# Side-chain requirements for a minibinder against a Sel1 repeat protein

A binder for this site on a Sel1 repeat family protein from Methanomassiliicoccales has to cover a largely helical patch of aliphatic, aromatic and small side chains while accommodating the charged residues around it. Burying nonpolar surface is generally favorable, but burying an unpaired charge is costly. All structures and binding outcomes here are predictions, with no experimental affinity data behind them.

Target sequence: MPRIGDARSCIILGRMYWSGDGVPRDISFARALYYSAEISDDPSAVREMARMYEEGDCSTEDPVRARELMLRADELEIAALRKTERGKAAAE

Starting binder, 93 residues: SVEDYIEQLVNLIDDPEIRERVREKARELLEKGSVSPEDLKDFVKSFEGGASLKDIIIIKLIGELIKKLKKNGDTPAVLEKARRAVEFMKEMQ

In silico complex, binder last:
């Protein structure tokens, strides 16, 4: 029961469609699901997509895209830490 | 504009009743001051019981794009993401 609103669940479902695991194989569905995760604000999902581009698991290997996504995942994590620090300060 | 691409995504939803409900809910999100991760989850969740998998993927992409539009504005980066979302969904059939 993966929730499509969760970016990591989209990757899991995308892998199932990519390989035809438990569902008829559908590369177009897989790519759409992957893209929804890639553009999300979930750093773990974006980092997972970066690895998949590096290894060629979701398309032909694309190390440039992999590096871009890894950098964006780092930025998302830093932004999340800054929000947490601002929230603590405001709660004083 | 990003909103034009969002309308294109709405028009790709197969179920006409769901399509019109998505159009209304998307307009409501566009009118909010900001869109939280919880707003996005609630948007997608309200359709999970009745919509096909294809339509749910479209709905999730719409939600992600609205969130980016509200956070970043109608920038070239957001516009490119919207264009690619439409491209991917058109290629599915």
């Amino acid at each position: 029961m993966p929730r499509i609103g969760d970016a990591r669940s989209c990757i899991i479902l995308g892998r199932m469609y990519w390989s035809g695991d438990g569902v008829p194989r559908d590369i177009s569905f897989a790519r759409a699901l992957y893209y929804s995760a890639e553009i999300s604000d979930d750093p773990s999902a974006v980092r997972e997509m970066a690895r998949m581009y590096e290894e060629g698991d979701c398309s032909t290997e694309d190390p440039v895209r992999a590096r871009e996504l890894m950098l964006r995942a780092d930025e998302l994590e830093i932004a999340a830490l800054r929000k947490t620090e601002r929230g603590k300060a405001a709660a004083e | 504009s990003v909103e034009d691409y969002i309308e294109q995504l709405v028009n790709l939803i197969d179920d006409p009743e769901i399509r019109e409900r998505v159009r209304e809910k998307a307009r409501e999100l566009l009118e909010k001051g900001s869109v939280s991760p919880e707003d996005l989850k609630d948007f997608v969740k309200s359709f999970e019981g009745g919509a096909s998998l294809k339509d749910i993927i479209i709905i999730k992409l719409i939600g992600e794009l609205i969130k980016k539009l509200k956070k970043n504005g109608d920038t070239p980066a957001v516009l490119e993401k919207a264009r690619r979302a439409v491209e991917f969904m058109k290629e599915m059939q």

The binder engages mainly through helices 4 and 5. Helix 4 runs across the target's Ile4, Phe29, Leu33 and Ser36 toward Asp41, while helix 5 lies along Ser28, Tyr35 and Ile39. Each mutant is compared with the parent sequence, meaning the best design up to that point.

## K60T and E80Y

Think of K60T with E80Y as a downgrade to predicted binding. In the parent, binder Lys60 on helix 4 lies against target Ile4, Gly5, Cys10 and Ser36, whereas Glu80 on helix 5 only grazes Tyr35. The mutant cannot be placed reliably on the target. Losing lysine's long reach is a plausible cause, although the two mutations are not separated.

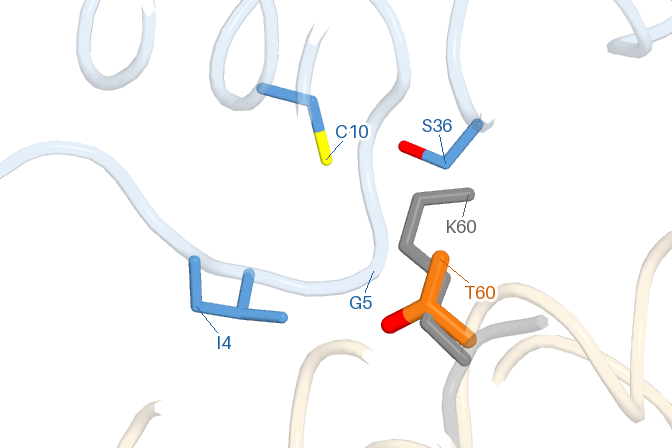
K60T near target Ile4, Gly5, Cys10 and Ser36, with the old side chain in gray, the new one in orange and target residues in blue. Here and below, any dashes link polar atoms that lie close in one sampled model; the discussion ignores those that don't recur across predictions.

## R84I

The binder with R84I is predicted to roughly match the parent sequence. Isoleucine keeps this helix 5 position against target Tyr35 and removes a positive charge from near target Arg65. That apparent repulsion seems to cost little, and Arg84 stays.

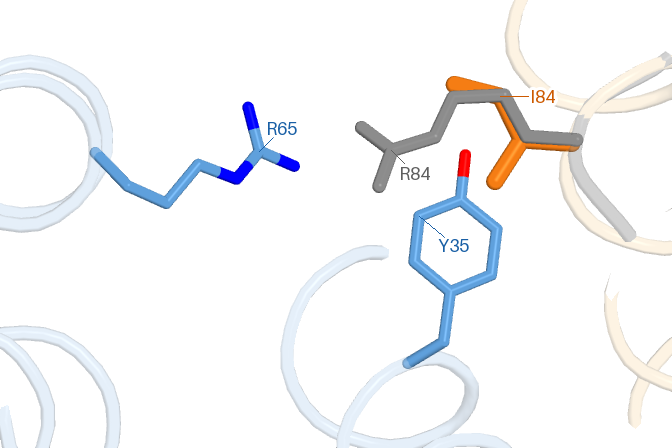
R84I beside target Tyr35 and Arg65.

## I57R and M89G

As a result of I57R and M89G, much of the predicted affinity is lost. Binder Ile57 on helix 4 sits among target Phe29, Ala32 and Leu33, while Met89 on helix 5 just brushes Ala32. The mutant has no dependable binding mode. Arginine brings charge to a nonpolar patch and glycine can weaken a helix, so either may contribute.

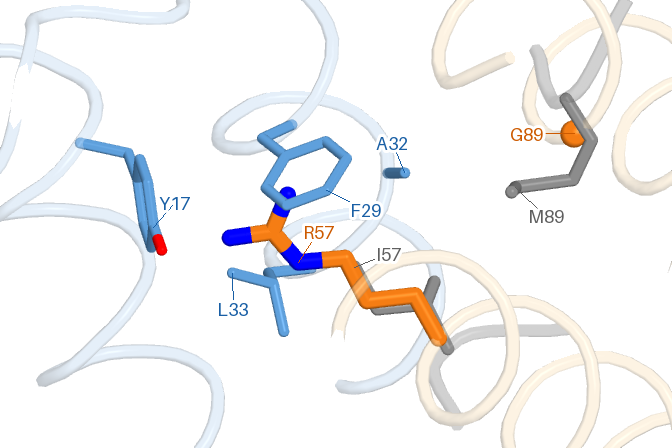
I57R and M89G laid onto the earlier design's pose, with target Tyr17, Phe29, Ala32 and Leu33.

## M92A

The M92A mutant far outperforms the parent sequence in predicted binding. Alanine, at the end of helix 5, touches target Ser28 and Phe29 just as methionine does. Meanwhile, target Ala32 gains contact with binder Phe88 and loses it with Ile57. The smaller side chain may let helix 5 settle more snugly. M92A is carried forward.

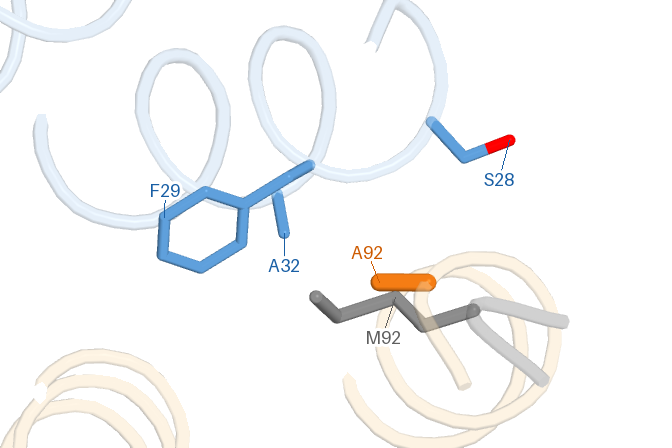
M92A with target Ser28, Phe29 and Ala32.

## I57Y

I57Y amounts to a large downgrade in predicted binding. Binder Ile57 now contacts target Ile4, Phe29 and Leu33, but with tyrosine no reliable complex emerges. This single mutation suggests that the space is too tight for an aromatic ring or too nonpolar for its hydroxyl.

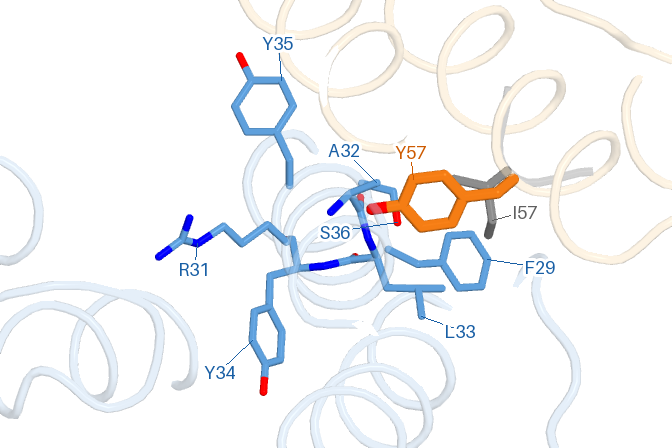
I57Y laid onto the earlier design's pose, near target Phe29, Ala32, Leu33 and Ser36.

## I57V and L61F

The binder with I57V and L61F is expected to outbind the parent sequence. Valine retains isoleucine's contacts with target Ile4, Phe29 and Leu33. One turn along helix 4, phenylalanine keeps leucine's contacts with target Ser36 and Ile39 and adds Tyr35. Binder Lys60 gains a hydrogen bond to Ser36, while Lys81 loses its backbone hydrogen bond to Tyr35, Ala85 leaves Tyr35 and Glu64 leaves Ile39.

Broader nonpolar coverage by the ring may outweigh these losses, but neither mutation is tested alone. Both are carried forward.

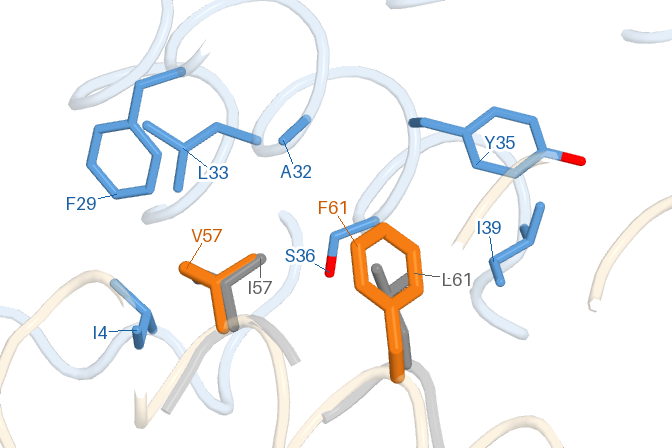
I57V and L61F against target Ile4, Phe29, Leu33, Tyr35, Ser36 and Ile39.

## P37E and I56L

With P37E and I56L, predicted affinity is gained. Binder Pro37 on helix 3 has no lasting target contact, and glutamate there sits near the like-charged target Asp41. Leu56 on helix 4 touches target Ile4, as isoleucine does. Binder Val44 gains contact with Ile4 and Gly5, and Lys60 exchanges a hydrogen bond to Ser36 for packing against it.

Better coverage of the target's N-terminal loop may help, though the mutated residues' own contacts do not explain the gain. Both mutations enter the parent sequence.

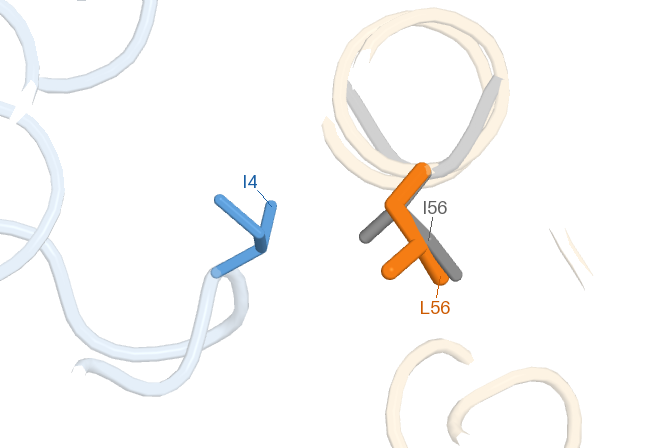
I56L beside target Ile4.

## L40N

L40N stands about level with the parent sequence in predicted binding. Neither side chain at this helix 3 position touches the target consistently, which may explain the tolerance. Binder Val44 loses target Ile4, and binder Glu64 leaves target Ser40 and approaches Asp41, with little net effect. Leu40 is retained.

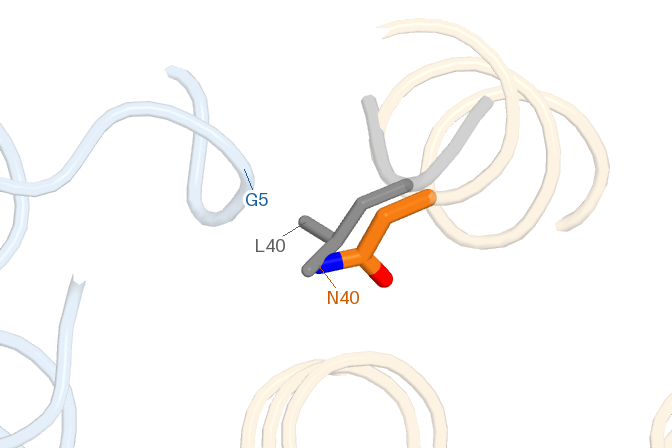
L40N with target Gly5.

## E48R and R84Y

Think of E48R with R84Y as a severe setback for modelled binding. In the parent, binder loop residue Glu48 skims target Arg3 and Ile4, and Arg84 rests on Tyr35. The mutant's placement is uncertain. Arginine at 48 could repel Arg3, or tyrosine at 84 could fit less easily than arginine or isoleucine.

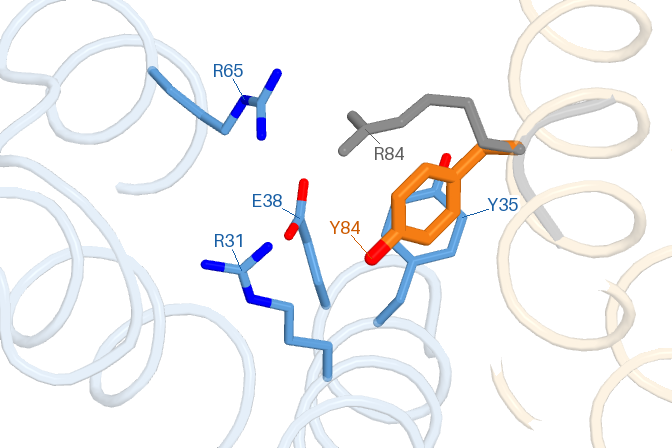
R84Y laid onto the earlier design's pose, with target Arg31, Tyr35, Glu38 and Arg65.

## F61K

The binder with F61K is predicted to fall far short of the parent sequence. Binder Phe61 covers target Ala32, Tyr35, Ser36 and Ile39, and lysine leaves no well-defined complex. The likely penalty comes from replacing a broad nonpolar face with a charge that has no partner among these residues.

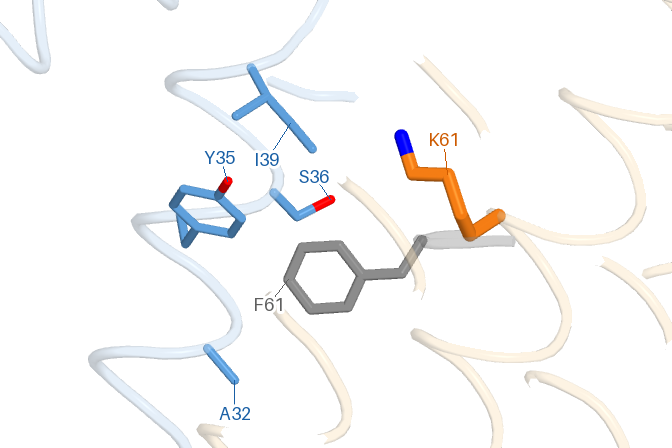
F61K with target Ala32, Tyr35, Ser36 and Ile39.

## E64D and F88Y

After E64D and F88Y, predicted affinity is essentially neither gained nor lost. On helix 4, the shorter aspartate gives up target Ser40 and only grazes Ser36. On helix 5, tyrosine preserves phenylalanine's contacts with target Arg31, Ala32 and Tyr35, suggesting room for a hydroxyl. Binder Lys60 trades packing on Ser36 for a hydrogen bond. Neither mutation is kept.

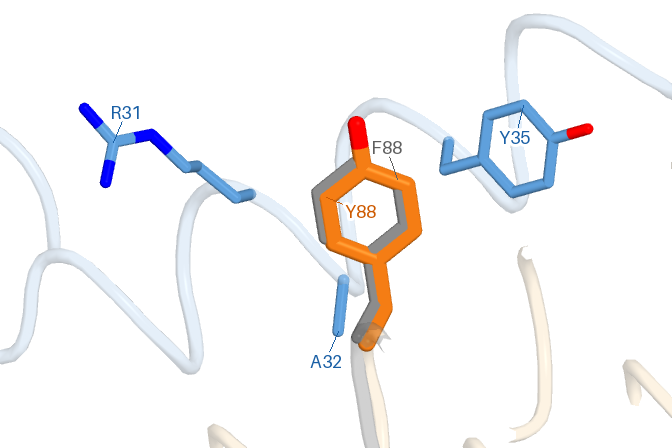
F88Y against target Arg31, Ala32 and Tyr35.

## E64H and E91R

The mutant carrying E64H and E91R underperforms the parent sequence in predicted binding. Binder His64 keeps target Ser40 and adds Ile39, but Arg91 on helix 5 lacks the backbone hydrogen bond that Glu91 makes with target Ser28. Binder Val57 loses Ile4, and Lys60 switches its hydrogen bond from the backbone of Ser36 to that of Ile4. These disruptions may outweigh the added contact, and either mutation could be responsible.

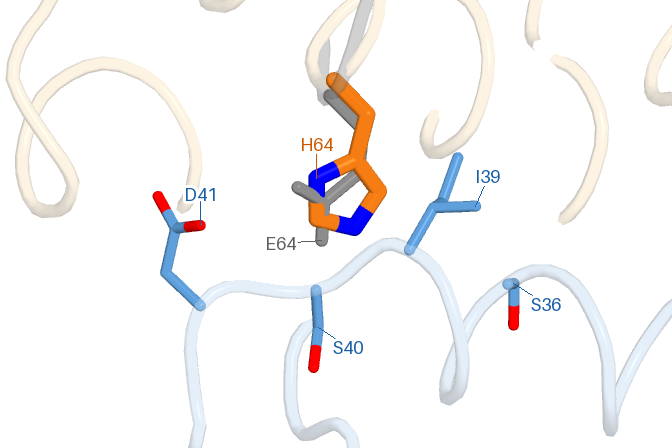
E64H near target Ser36, Ile39, Ser40 and Asp41.

## K45E and F61W

K45E with F61W represents a large downgrade to computed binding. On helix 3, Glu45 turns a like-charge encounter with target Arg3 into a salt bridge. Binder Trp61 keeps target Ala32, Tyr35 and Ser36 but loses Ile39. Binder Lys81 regains its backbone hydrogen bond to Tyr35, yet Val44 leaves Ile4 and Gly5, and Lys60 loses its hydrogen bond to the Ser36 backbone.

Tryptophan may be too bulky here, though the pairing leaves that unproven. The new salt bridge is not enough to protect the design.

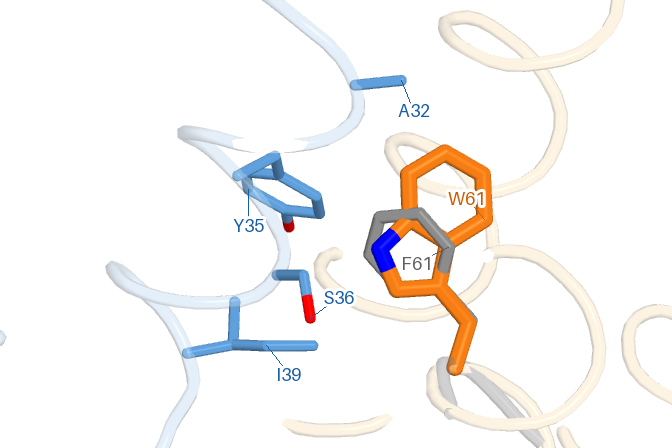
F61W against target Ala32, Tyr35, Ser36 and Ile39.

## E64Y and K81T

The binder with E64Y and K81T is expected to bind less well than the parent sequence. Binder Tyr64 leaves target Ser40 to rest on Ile39 and hydrogen-bond to its backbone, while binder Lys68 loses its own bond to that backbone. Thr81 on helix 5 keeps Ile39 and adds Tyr35, but binder Val44 loses Ile4 and Gly5. The new contacts thus appear to come at the expense of existing ones.

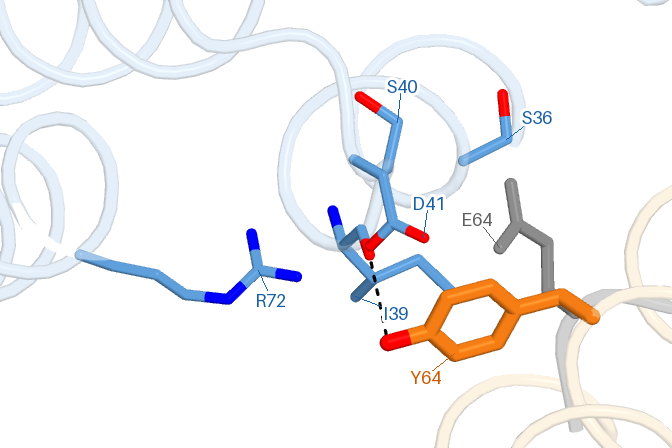
E64Y near target Ser36, Ile39, Ser40, Asp41 and Arg72.

## M89L

As a result of M89L, predicted affinity declines. Both binder side chains make only glancing contact with target Ala32, so the direct contacts do not explain the result. The effect may be indirect, since binder Val44 loses target Ile4 and Lys60 swaps packing on Ser36 for a hydrogen bond.

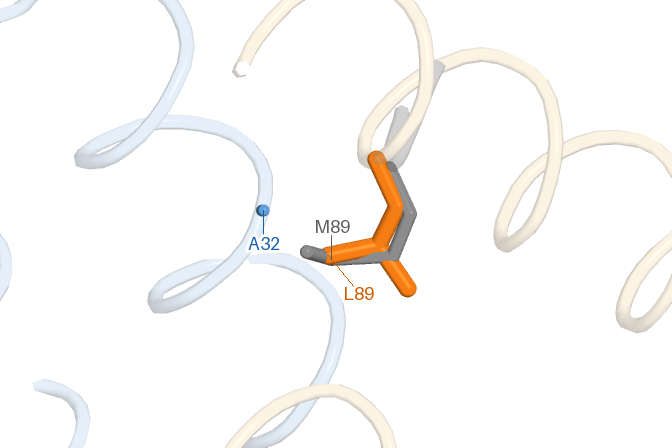
M89L beside target Ala32.

## V57H

V57H falls far below the parent sequence in predicted binding. Binder Val57 fits against target Ile4, Phe29 and Leu33, whereas the histidine mutant has no credible docked position. Together with the tyrosine and arginine mutants, this suggests that larger, polar side chains suit the patch poorly.

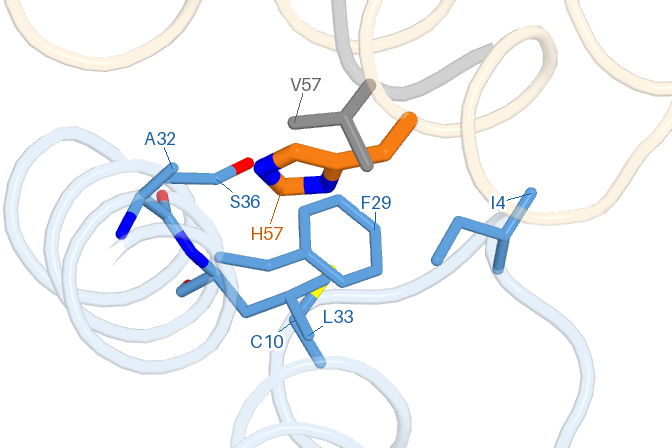
V57H among target Ile4, Cys10, Phe29, Ala32, Leu33 and Ser36.

## K60S

Think of K60S as a major downgrade to predicted binding. Binder Lys60 spans target Ile4, Gly5, Cys10 and Ser36 and hydrogen-bonds to the Ser36 backbone. Serine touches only Ala32, the binder shifts, and its Val44 and Glu64 lose target Ile4 and Ser40, respectively. Consistent with the threonine mutant, a short side chain seems unable to replace lysine's hydrocarbon stem and terminal amine.

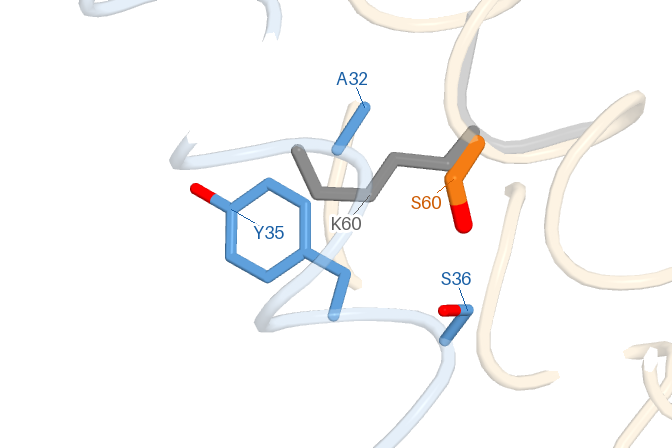
K60S with target Ala32, Tyr35 and Ser36, with the old binder laid onto the new pose.

## The final design

The best design carries P37E, I56L, I57V, L61F and M92A. It is predicted to bind far better than the starting sequence, with a confidently modelled interface.

Final sequence: SVEDYIEQLVNLIDDPEIRERVREKARELLEKGSVSEEDLKDFVKSFEGGASLKDLVIIKFIGELIKKLKKNGDTPAVLEKARRAVEFMKEAQ

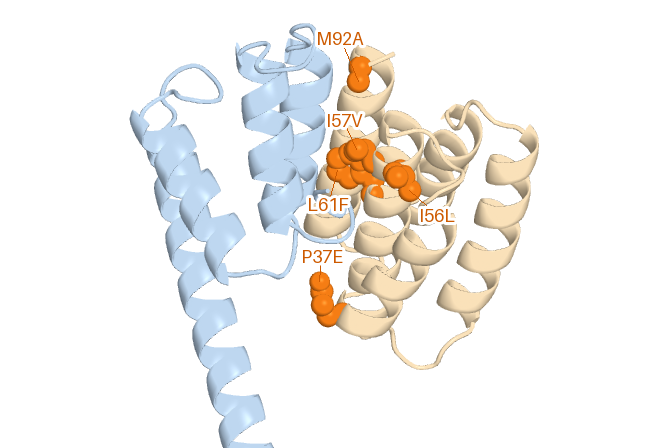
The final complex, with the target in pale blue, the binder in pale orange and side chains that differ from the start as orange spheres.

## What the target wants from a binder

The predictions favor a closely fitted core on helix 4. Binder position 57 suits a compact aliphatic side chain, valine or isoleucine, against target Ile4, Phe29 and Leu33. Position 60 suits lysine, which reaches from the N-terminal loop to Ser36. Position 61 suits a nonpolar residue, with phenylalanine covering Ala32, Tyr35, Ser36 and Ile39 in the best design. On helix 5, a small alanine is favored at 92 beside target Phe29, and either phenylalanine or tyrosine appears to serve at 88.

Around this core, binder Val44, Leu53 and Leu56 cover target Ile4. Binder Lys54 pairs with target Asp26, and Lys67 and Lys68 with Asp41, although none of these salt bridges is tested by mutation.

The predictions disfavor large or polar residues at 57, short ones at 60, lysine at 61 and leucine in place of Met89. Tryptophan at 61 and rings at 64 are also suspect, but appear only alongside other mutations. Removing like-charge pairs at the rim brings no predicted gain in the mutants tried, so the fit of the core deserves priority.